Scientist: Which surface does this nanobody cover on its target, an ArsR family transcriptional regulator from a Candidatus Bathyarchaeota archaeon?

Target: MEIEEVFSSKPRMKILRLVARLGALNVSDIARRIKLNYSTTNQHLKLLEAEGILQQRVYGRIRIYRFNDGAPKAIAVKNLIETWEQNK

Starting binder: QVQLVESGGGLVQPGGSLRLSCAASGFTLSNYEMSWVRQAPGEGFEWVSSITSRGTIYDGDSAKGRFTTSRDDAKNTLYLQMSNLQPEDTGVYYCATLEEKDGKWYPSSWGQGTQVTVSS

Co-folded model of the target and the binder:
Amino acid sequence: MEIEEVFSSKPRMKILRLVARLGALNVSDIARRIKLNYSTTNQHLKLLEAEGILQQRVYGRIRIYRFNDGAPKAIAVKNLIETWEQNK
Amino acid sequence: QVQLVESGGGLVQPGGSLRLSCAASGFTLSNYEMSWVRQAPGEGFEWVSSITSRGTIYDGDSAKGRFTTSRDDAKNTLYLQMSNLQPEDTGVYYCATLEEKDGKWYPSSWGQGTQVTVSS
Repeated sequence: MEIEEVFSSKPRMKILRLVARLGALNVSDIARRIKLNYSTTNQHLKLLEAEGILQQRVYGRIRIYRFNDGAPKAIAVKNLIETWEQNK
Repeated sequence: QVQLVESGGGLVQPGGSLRLSCAASGFTLSNYEMSWVRQAPGEGFEWVSSITSRGTIYDGDSAKGRFTTSRDDAKNTLYLQMSNLQPEDTGVYYCATLEEKDGKWYPSSWGQGTQVTVSS
């Protein structure tokens, strides 16, 4: 998926900013905080997971998302967001 | 050979504190991402907190501001310091190693759990 396709979605950018700020969240919490329904939020999260930017921890039916700290692409995205937030 | 043993649970009043321990044997605990997970009677699992092999801590909503996860590498032991406990914190608390399967991380080795009961 092209970089502009990943980052052209306001909901996906809100998710990335939220996860960078809070560290790790379950899908319900993300949906509530970005004010989207669960299904739409989950679609965005699956896309970010497929791109290797976010990663799941799975505890029964609970899915926790956080940045994929083992991947250079994910680290770069997280650093971009953190730097941006510090300098706005 | 890998073994995790939780301890330190008990009965406490609301507002009380407990310190849970998870002693590891048969492996070096700090080489793994570890999680605290709890289960109330009749409920599914709830993620409480995690510590990565490098020592980065992630807290679930239930843990933020009340619970502190730590690791003592010399004792090969994981800790959960719980404060301001409430009845909804009642459940069995497990420690677990995490392993990757198909790009996702799952609990793989579990202790037998320690019961925490918060009631007046």

Colleague: Mainly the target's strand residues Q55 to Y59 and I62 to R66. The binder's CDR3 runs along the first stretch, while its S35, V37, W47 and S50 gather around target Y59. Numbering is sequential along each chain, not by an antibody scheme. Every structure and binding effect here is computed, not measured.

Scientist: Each trial builds on the best design so far, the reference. Would W105F with P107V give me a better binder?

Colleague: Yes, a better one is predicted, and it becomes the reference. In CDR3, F105 keeps tryptophan's packing on target R57 and backbone hydrogen bonds to Q56 and V58, and adds packing on Q55. V107 still touches target Y59 and gains a backbone bond to V58, plausibly because valine has the NH that proline lacks.

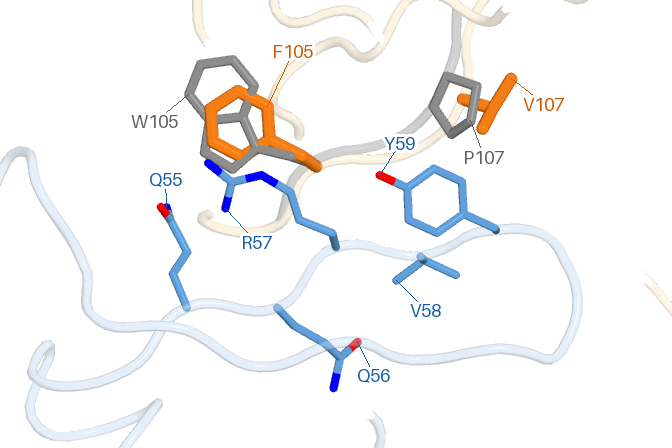
W105F and P107V beside target Q55 to Y59, with old side chains gray, new ones orange and target residues blue. The close-ups each come from a single predicted structure, whose polar contacts are dashed; the text goes by what most predictions agree on, which may be fewer bonds.

Scientist: Does L98Q with V107Q improve recognition?

Colleague: No, predicted recognition worsens greatly, and no reliable pose emerges. Both CDR3 residues lie against target Y59 in the reference, L98 also against R57. Polar amides may suit that aromatic ring poorly.

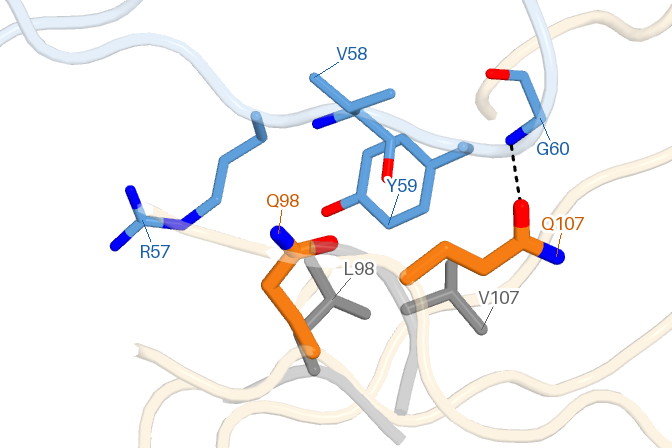
L98Q and V107Q with target R57 to G60.

Scientist: If the binder carried S35Y and Y106R, would binding strengthen?

Colleague: No, it is expected to weaken sharply, leaving the placement uncertain. The small S35 in CDR1 hydrogen-bonds to target Y59, where tyrosine may not fit. Arginine also replaces the CDR3 ring resting on target V58, so either could be responsible.

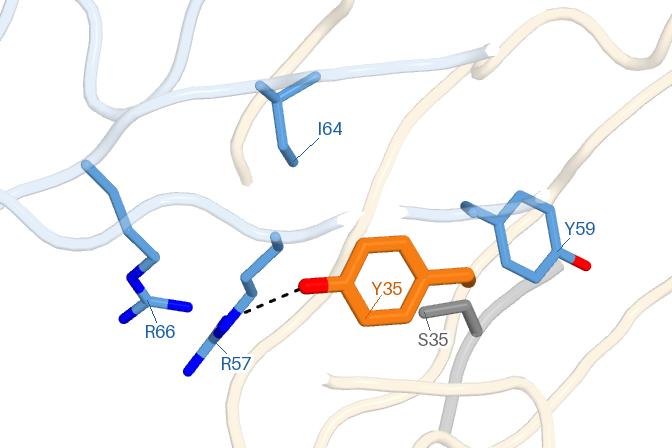
S35Y with target R57, Y59, I64 and R66.

Scientist: Is S50G with F105P an improvement?

Colleague: No, a large predicted step backward, without a dependable pose. Glycine removes the CDR2 hydroxyl near target Y59, to which S50 hydrogen-bonds. Proline removes the backbone NH at binder 105, probably disrupting the pairing with the target strand.

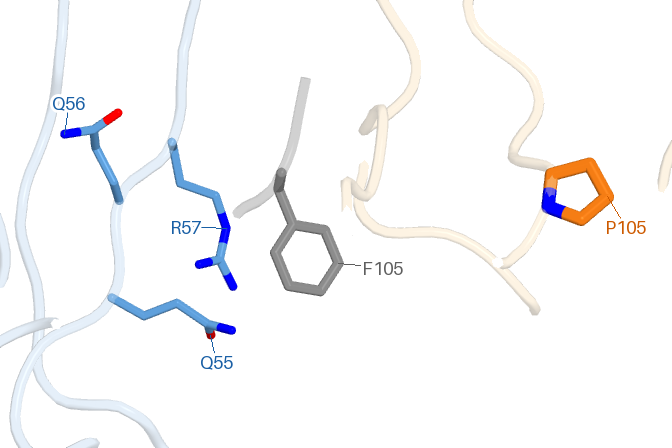
F105P overlaid on the reference pose, beside target Q55 to R57.

Scientist: Is R54E with F105M favourable?

Colleague: No, strongly unfavourable in the prediction. R54 in CDR2 only grazes target D69, and glutamate makes no lasting contact. M105 keeps target R57 and V58 but loses the Q55 packing and Q56 backbone bond. A flexible chain may brace the loop less well than a ring.

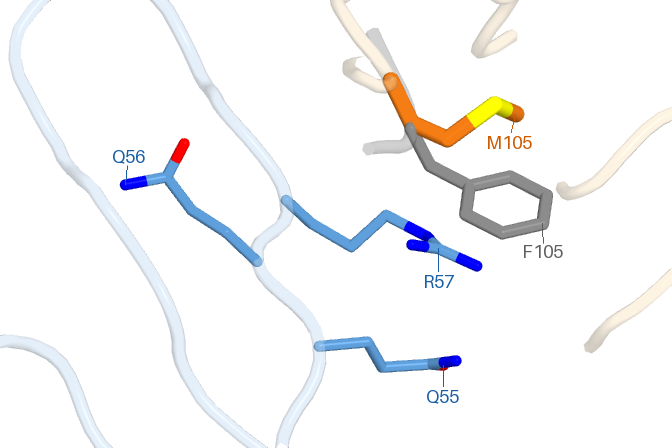
F105M with target Q55 to R57.

Scientist: Would L98K with G103P make a better binder?

Colleague: No, a much worse one is predicted, with no clear docking position. Lysine brings positive charge near target R57, and proline constrains CDR3 where the G103 backbone bonds to target Q55. Either could hurt.

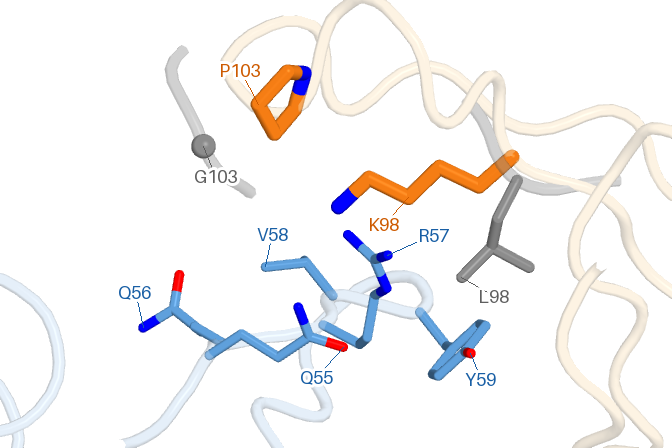
L98K and G103P with target Q55 to Y59.

Scientist: Does S53P with G103N improve recognition?

Colleague: Yes, predicted recognition improves, and both mutations enter the reference. Position 53 in CDR2 has no stable target contact before or after, and N103 keeps glycine's backbone bond to target Q55. The contacts don't explain the gain; stiffer loops are one possibility.

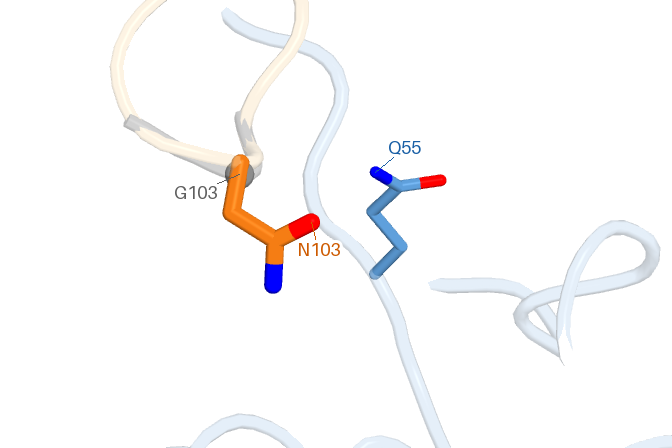
G103N with target Q55.

Scientist: Would binding strengthen with L98A and Y106F?

Colleague: No, modelled binding weakens greatly, and the pose is unresolved. Alanine removes most of the side chain touching target R57 and Y59. Phenylalanine keeps a ring for target V58, so I suspect L98A more, though neither appears alone.

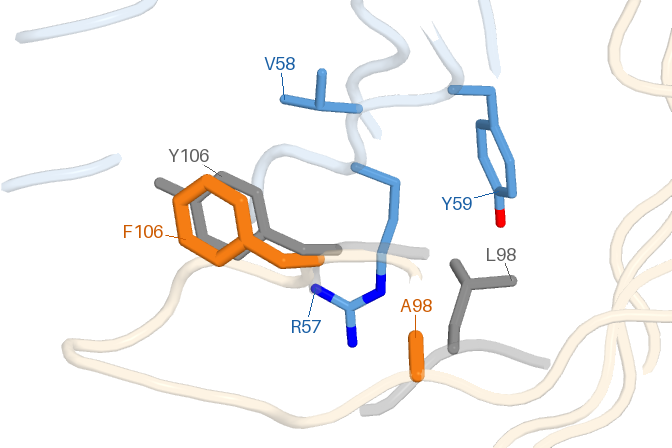
L98A and Y106F with target R57 to Y59.

Scientist: Is the reversion F105W an improvement?

Colleague: No, a predicted step backward. Tryptophan makes the same contacts with target Q55 to V58, but binder N103 loses its backbone bond to Q55. This single mutation supports phenylalanine here, perhaps because the larger ring displaces the neighbouring loop.

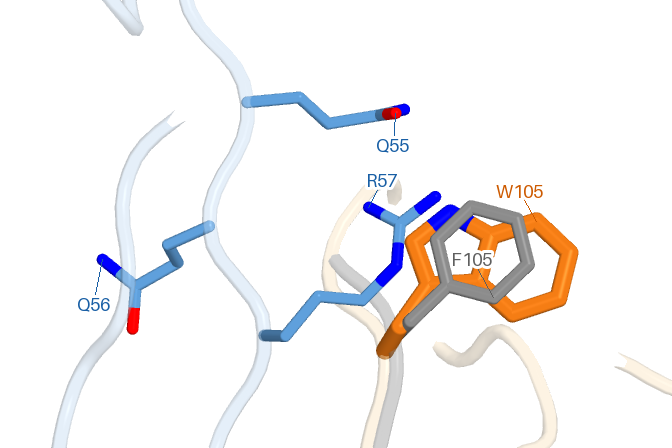
F105W with target Q55 to R57.

Scientist: Is K104Y with F105N favourable?

Colleague: No, it is predicted to be very unfavourable, with no trustworthy pose. K104 in CDR3 forms a salt bridge with target E49, which tyrosine cannot, and asparagine gives up the ring lying on target Q55 and R57.

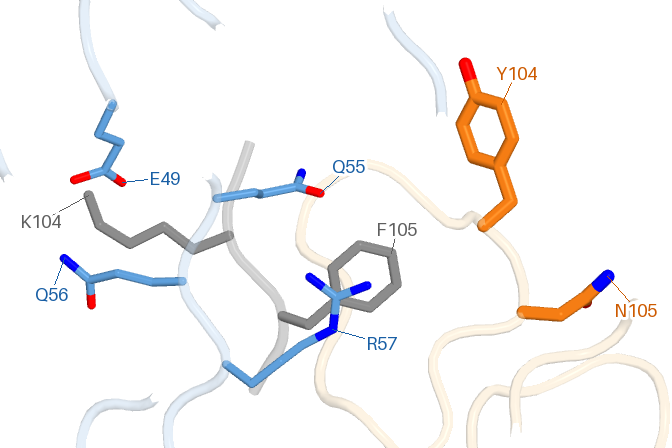
K104Y and F105N overlaid on the reference pose, beside target E49 and Q55 to R57.

Scientist: Would N103D with F105I give a better binder?

Colleague: No, the prediction is much worse. D103 loses the bond to target Q55. I105, like methionine earlier, keeps target R57 and V58 but loses Q55 and Q56. That end of the pairing seems to loosen, through either mutation or both.

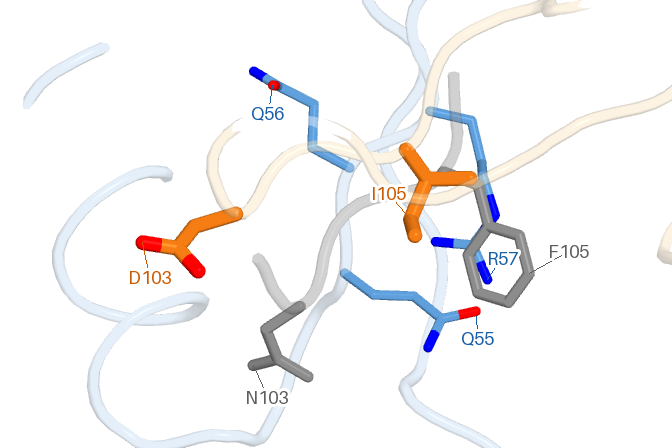
N103D and F105I with target Q55 to R57.

Scientist: Does E33Y with L98Q improve recognition?

Colleague: No, computed recognition falls steeply, and the binder has no settled position. E33 in CDR1 forms salt bridges with target R57 and R66, which need its negative charge. With binder L98 also replaced, its share is unclear.

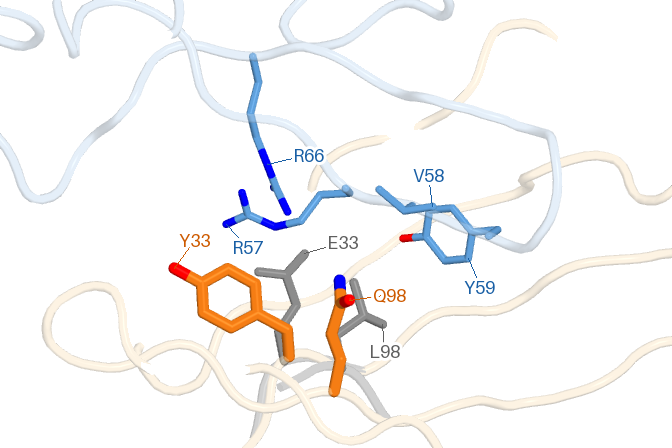
E33Y and L98Q overlaid on the reference pose, beside target R57 to Y59 and R66.

Scientist: Would L98I strengthen binding?

Colleague: No, predicted binding weakens greatly. Isoleucine still touches target Y59 but loses R57, while binder N103, K104 and F105 each lose a contact with target Q55 or Q56. Both side chains are hydrophobic and equal in size, so shape apparently matters: branching nearer the backbone may shift CDR3.

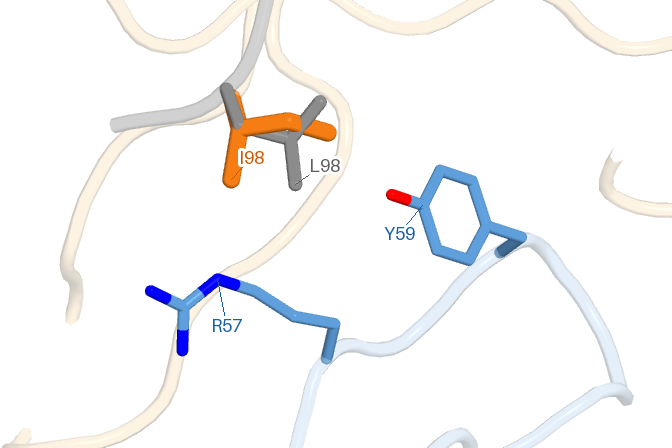
L98I with target R57 and Y59.

Scientist: Is L98R with F105Y an improvement?

Colleague: No, a large step backward is predicted, with no credible pose. Arginine replaces leucine's packing beside target R57 with a like charge. Tyrosine adds only a hydroxyl to the ring on target Q55 and R57, but its own effect is unknown.

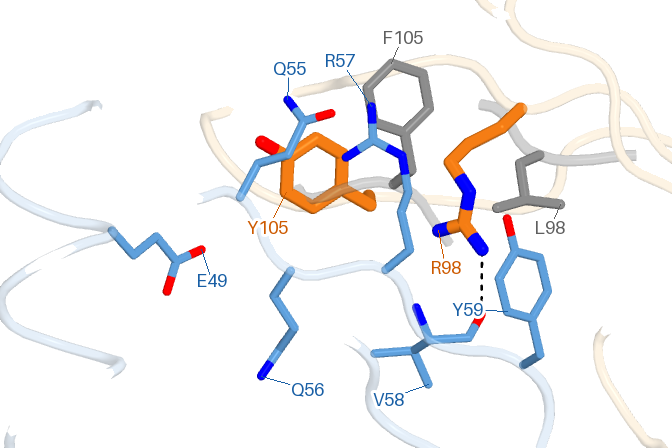
L98R and F105Y with target E49 and Q55 to Y59.

Scientist: Is Y58F with L98R favourable?

Colleague: No, markedly unfavourable as modelled, and the docking is uncertain. Binder Y58 in CDR2 lies against target G23, A24 and R66 and hydrogen-bonds to D69. Phenylalanine lacks its hydroxyl, but L98R could account for the loss alone.

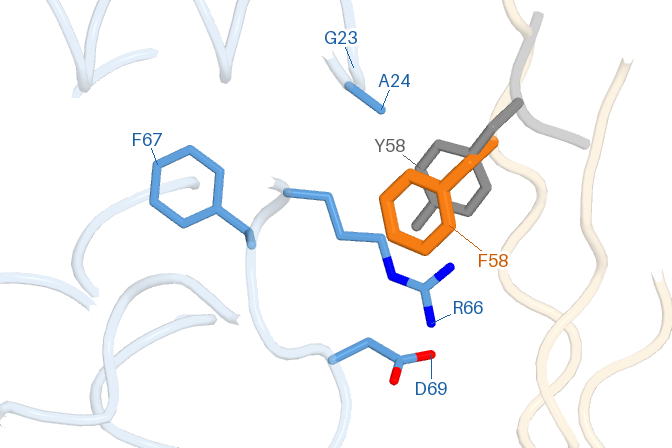
Y58F with target G23, A24, R66, F67 and D69.

Scientist: Would S50L with L98N make a better binder?

Colleague: No, a far worse one is expected, lacking a reliable pose. Both positions border target Y59. Leucine puts bulk where serine offers a hydrogen bond, and asparagine puts polarity where leucine packs, probably spoiling the fit around that ring.

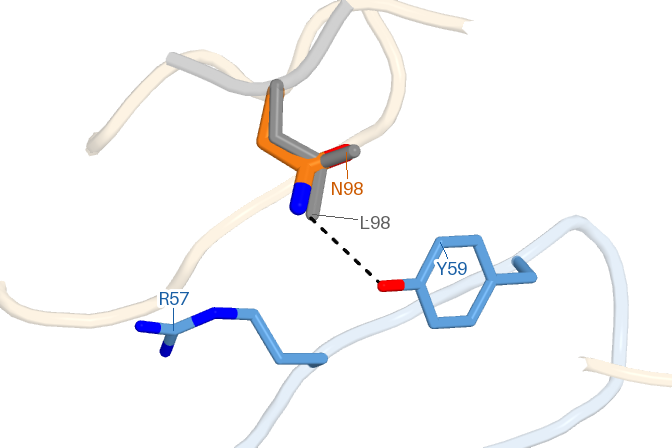
L98N with target R57 and Y59.

Scientist: Does K104R improve recognition?

Colleague: Yes, predicted recognition improves, making this the reference. Arginine keeps the salt bridge to target E49 and the packing on Q56, and also packs against E49. Its broader charged end seemingly outweighs approaching target R63 and the loss of binder E33's packing on R57.

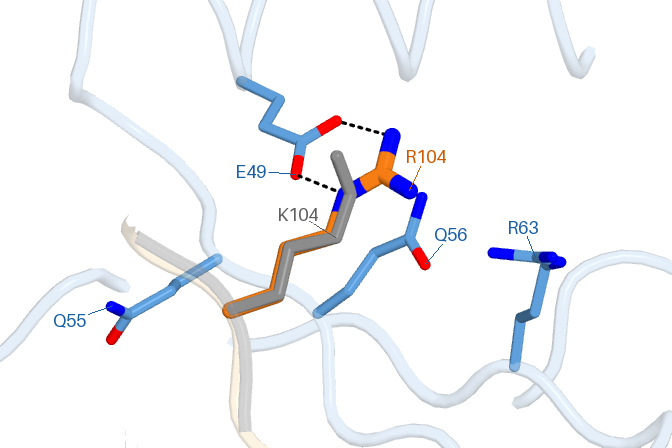
K104R with target E49, Q55, Q56 and R63.

Scientist: Would binding strengthen with Y58Q and R104Y?

Colleague: No, it is predicted to weaken severely, with no convincing pose. Glutamine removes the ring covering target G23, A24 and R66, and tyrosine removes the charge facing target E49. Either loss may suffice.

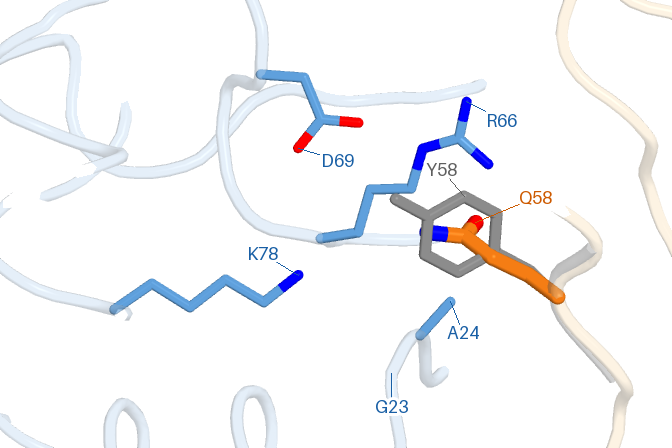
Y58Q overlaid on the reference pose, beside target G23, A24, R66, D69 and K78.

Scientist: Which design is best overall?

Colleague: The one carrying S53P, G103N, K104R, W105F and P107V. It is predicted to bind far better than the start, with a confidently modelled interface.

Its sequence: QVQLVESGGGLVQPGGSLRLSCAASGFTLSNYEMSWVRQAPGEGFEWVSSITPRGTIYDGDSAKGRFTTSRDDAKNTLYLQMSNLQPEDTGVYYCATLEEKDNRFYVSSWGQGTQVTVSS

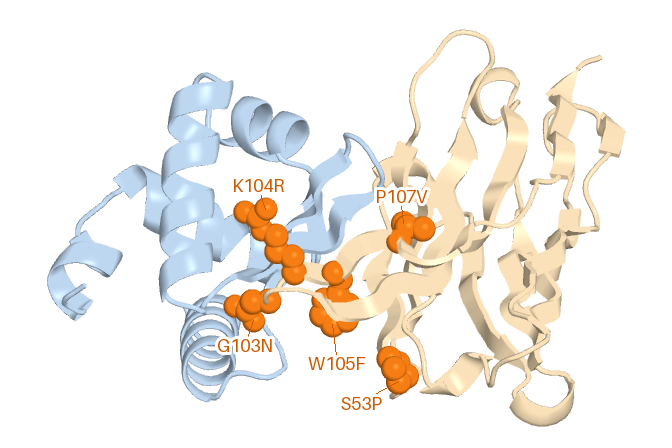
The final complex, with the target pale blue, the binder pale orange and the changed side chains as orange spheres.

Scientist: What does this target want from a binder?

Colleague: The predictions favor a CDR3 whose backbone pairs with target Q55 to V58. Single mutations support leucine over isoleucine at binder 98, arginine over lysine at 104 facing target E49, and phenylalanine over tryptophan at 105. Valine at 107 adds a backbone bond, though its gain comes in a pair, as does that of P53 with N103.

The best model also surrounds target Y59 with the binder's small polar S35 and S50 and hydrophobic V37, W47 and L98. It sets acidic binder E33 against target R57 and R66, and aromatic binder Y58 over G23 and A24. Paired mutations, where blame is less certain, suggest avoiding bulk at binder 35 and 50, polar or charged groups at 98, proline at 103 or 105, and losing the rings at 58 and 105 or the charges at 33 and 104.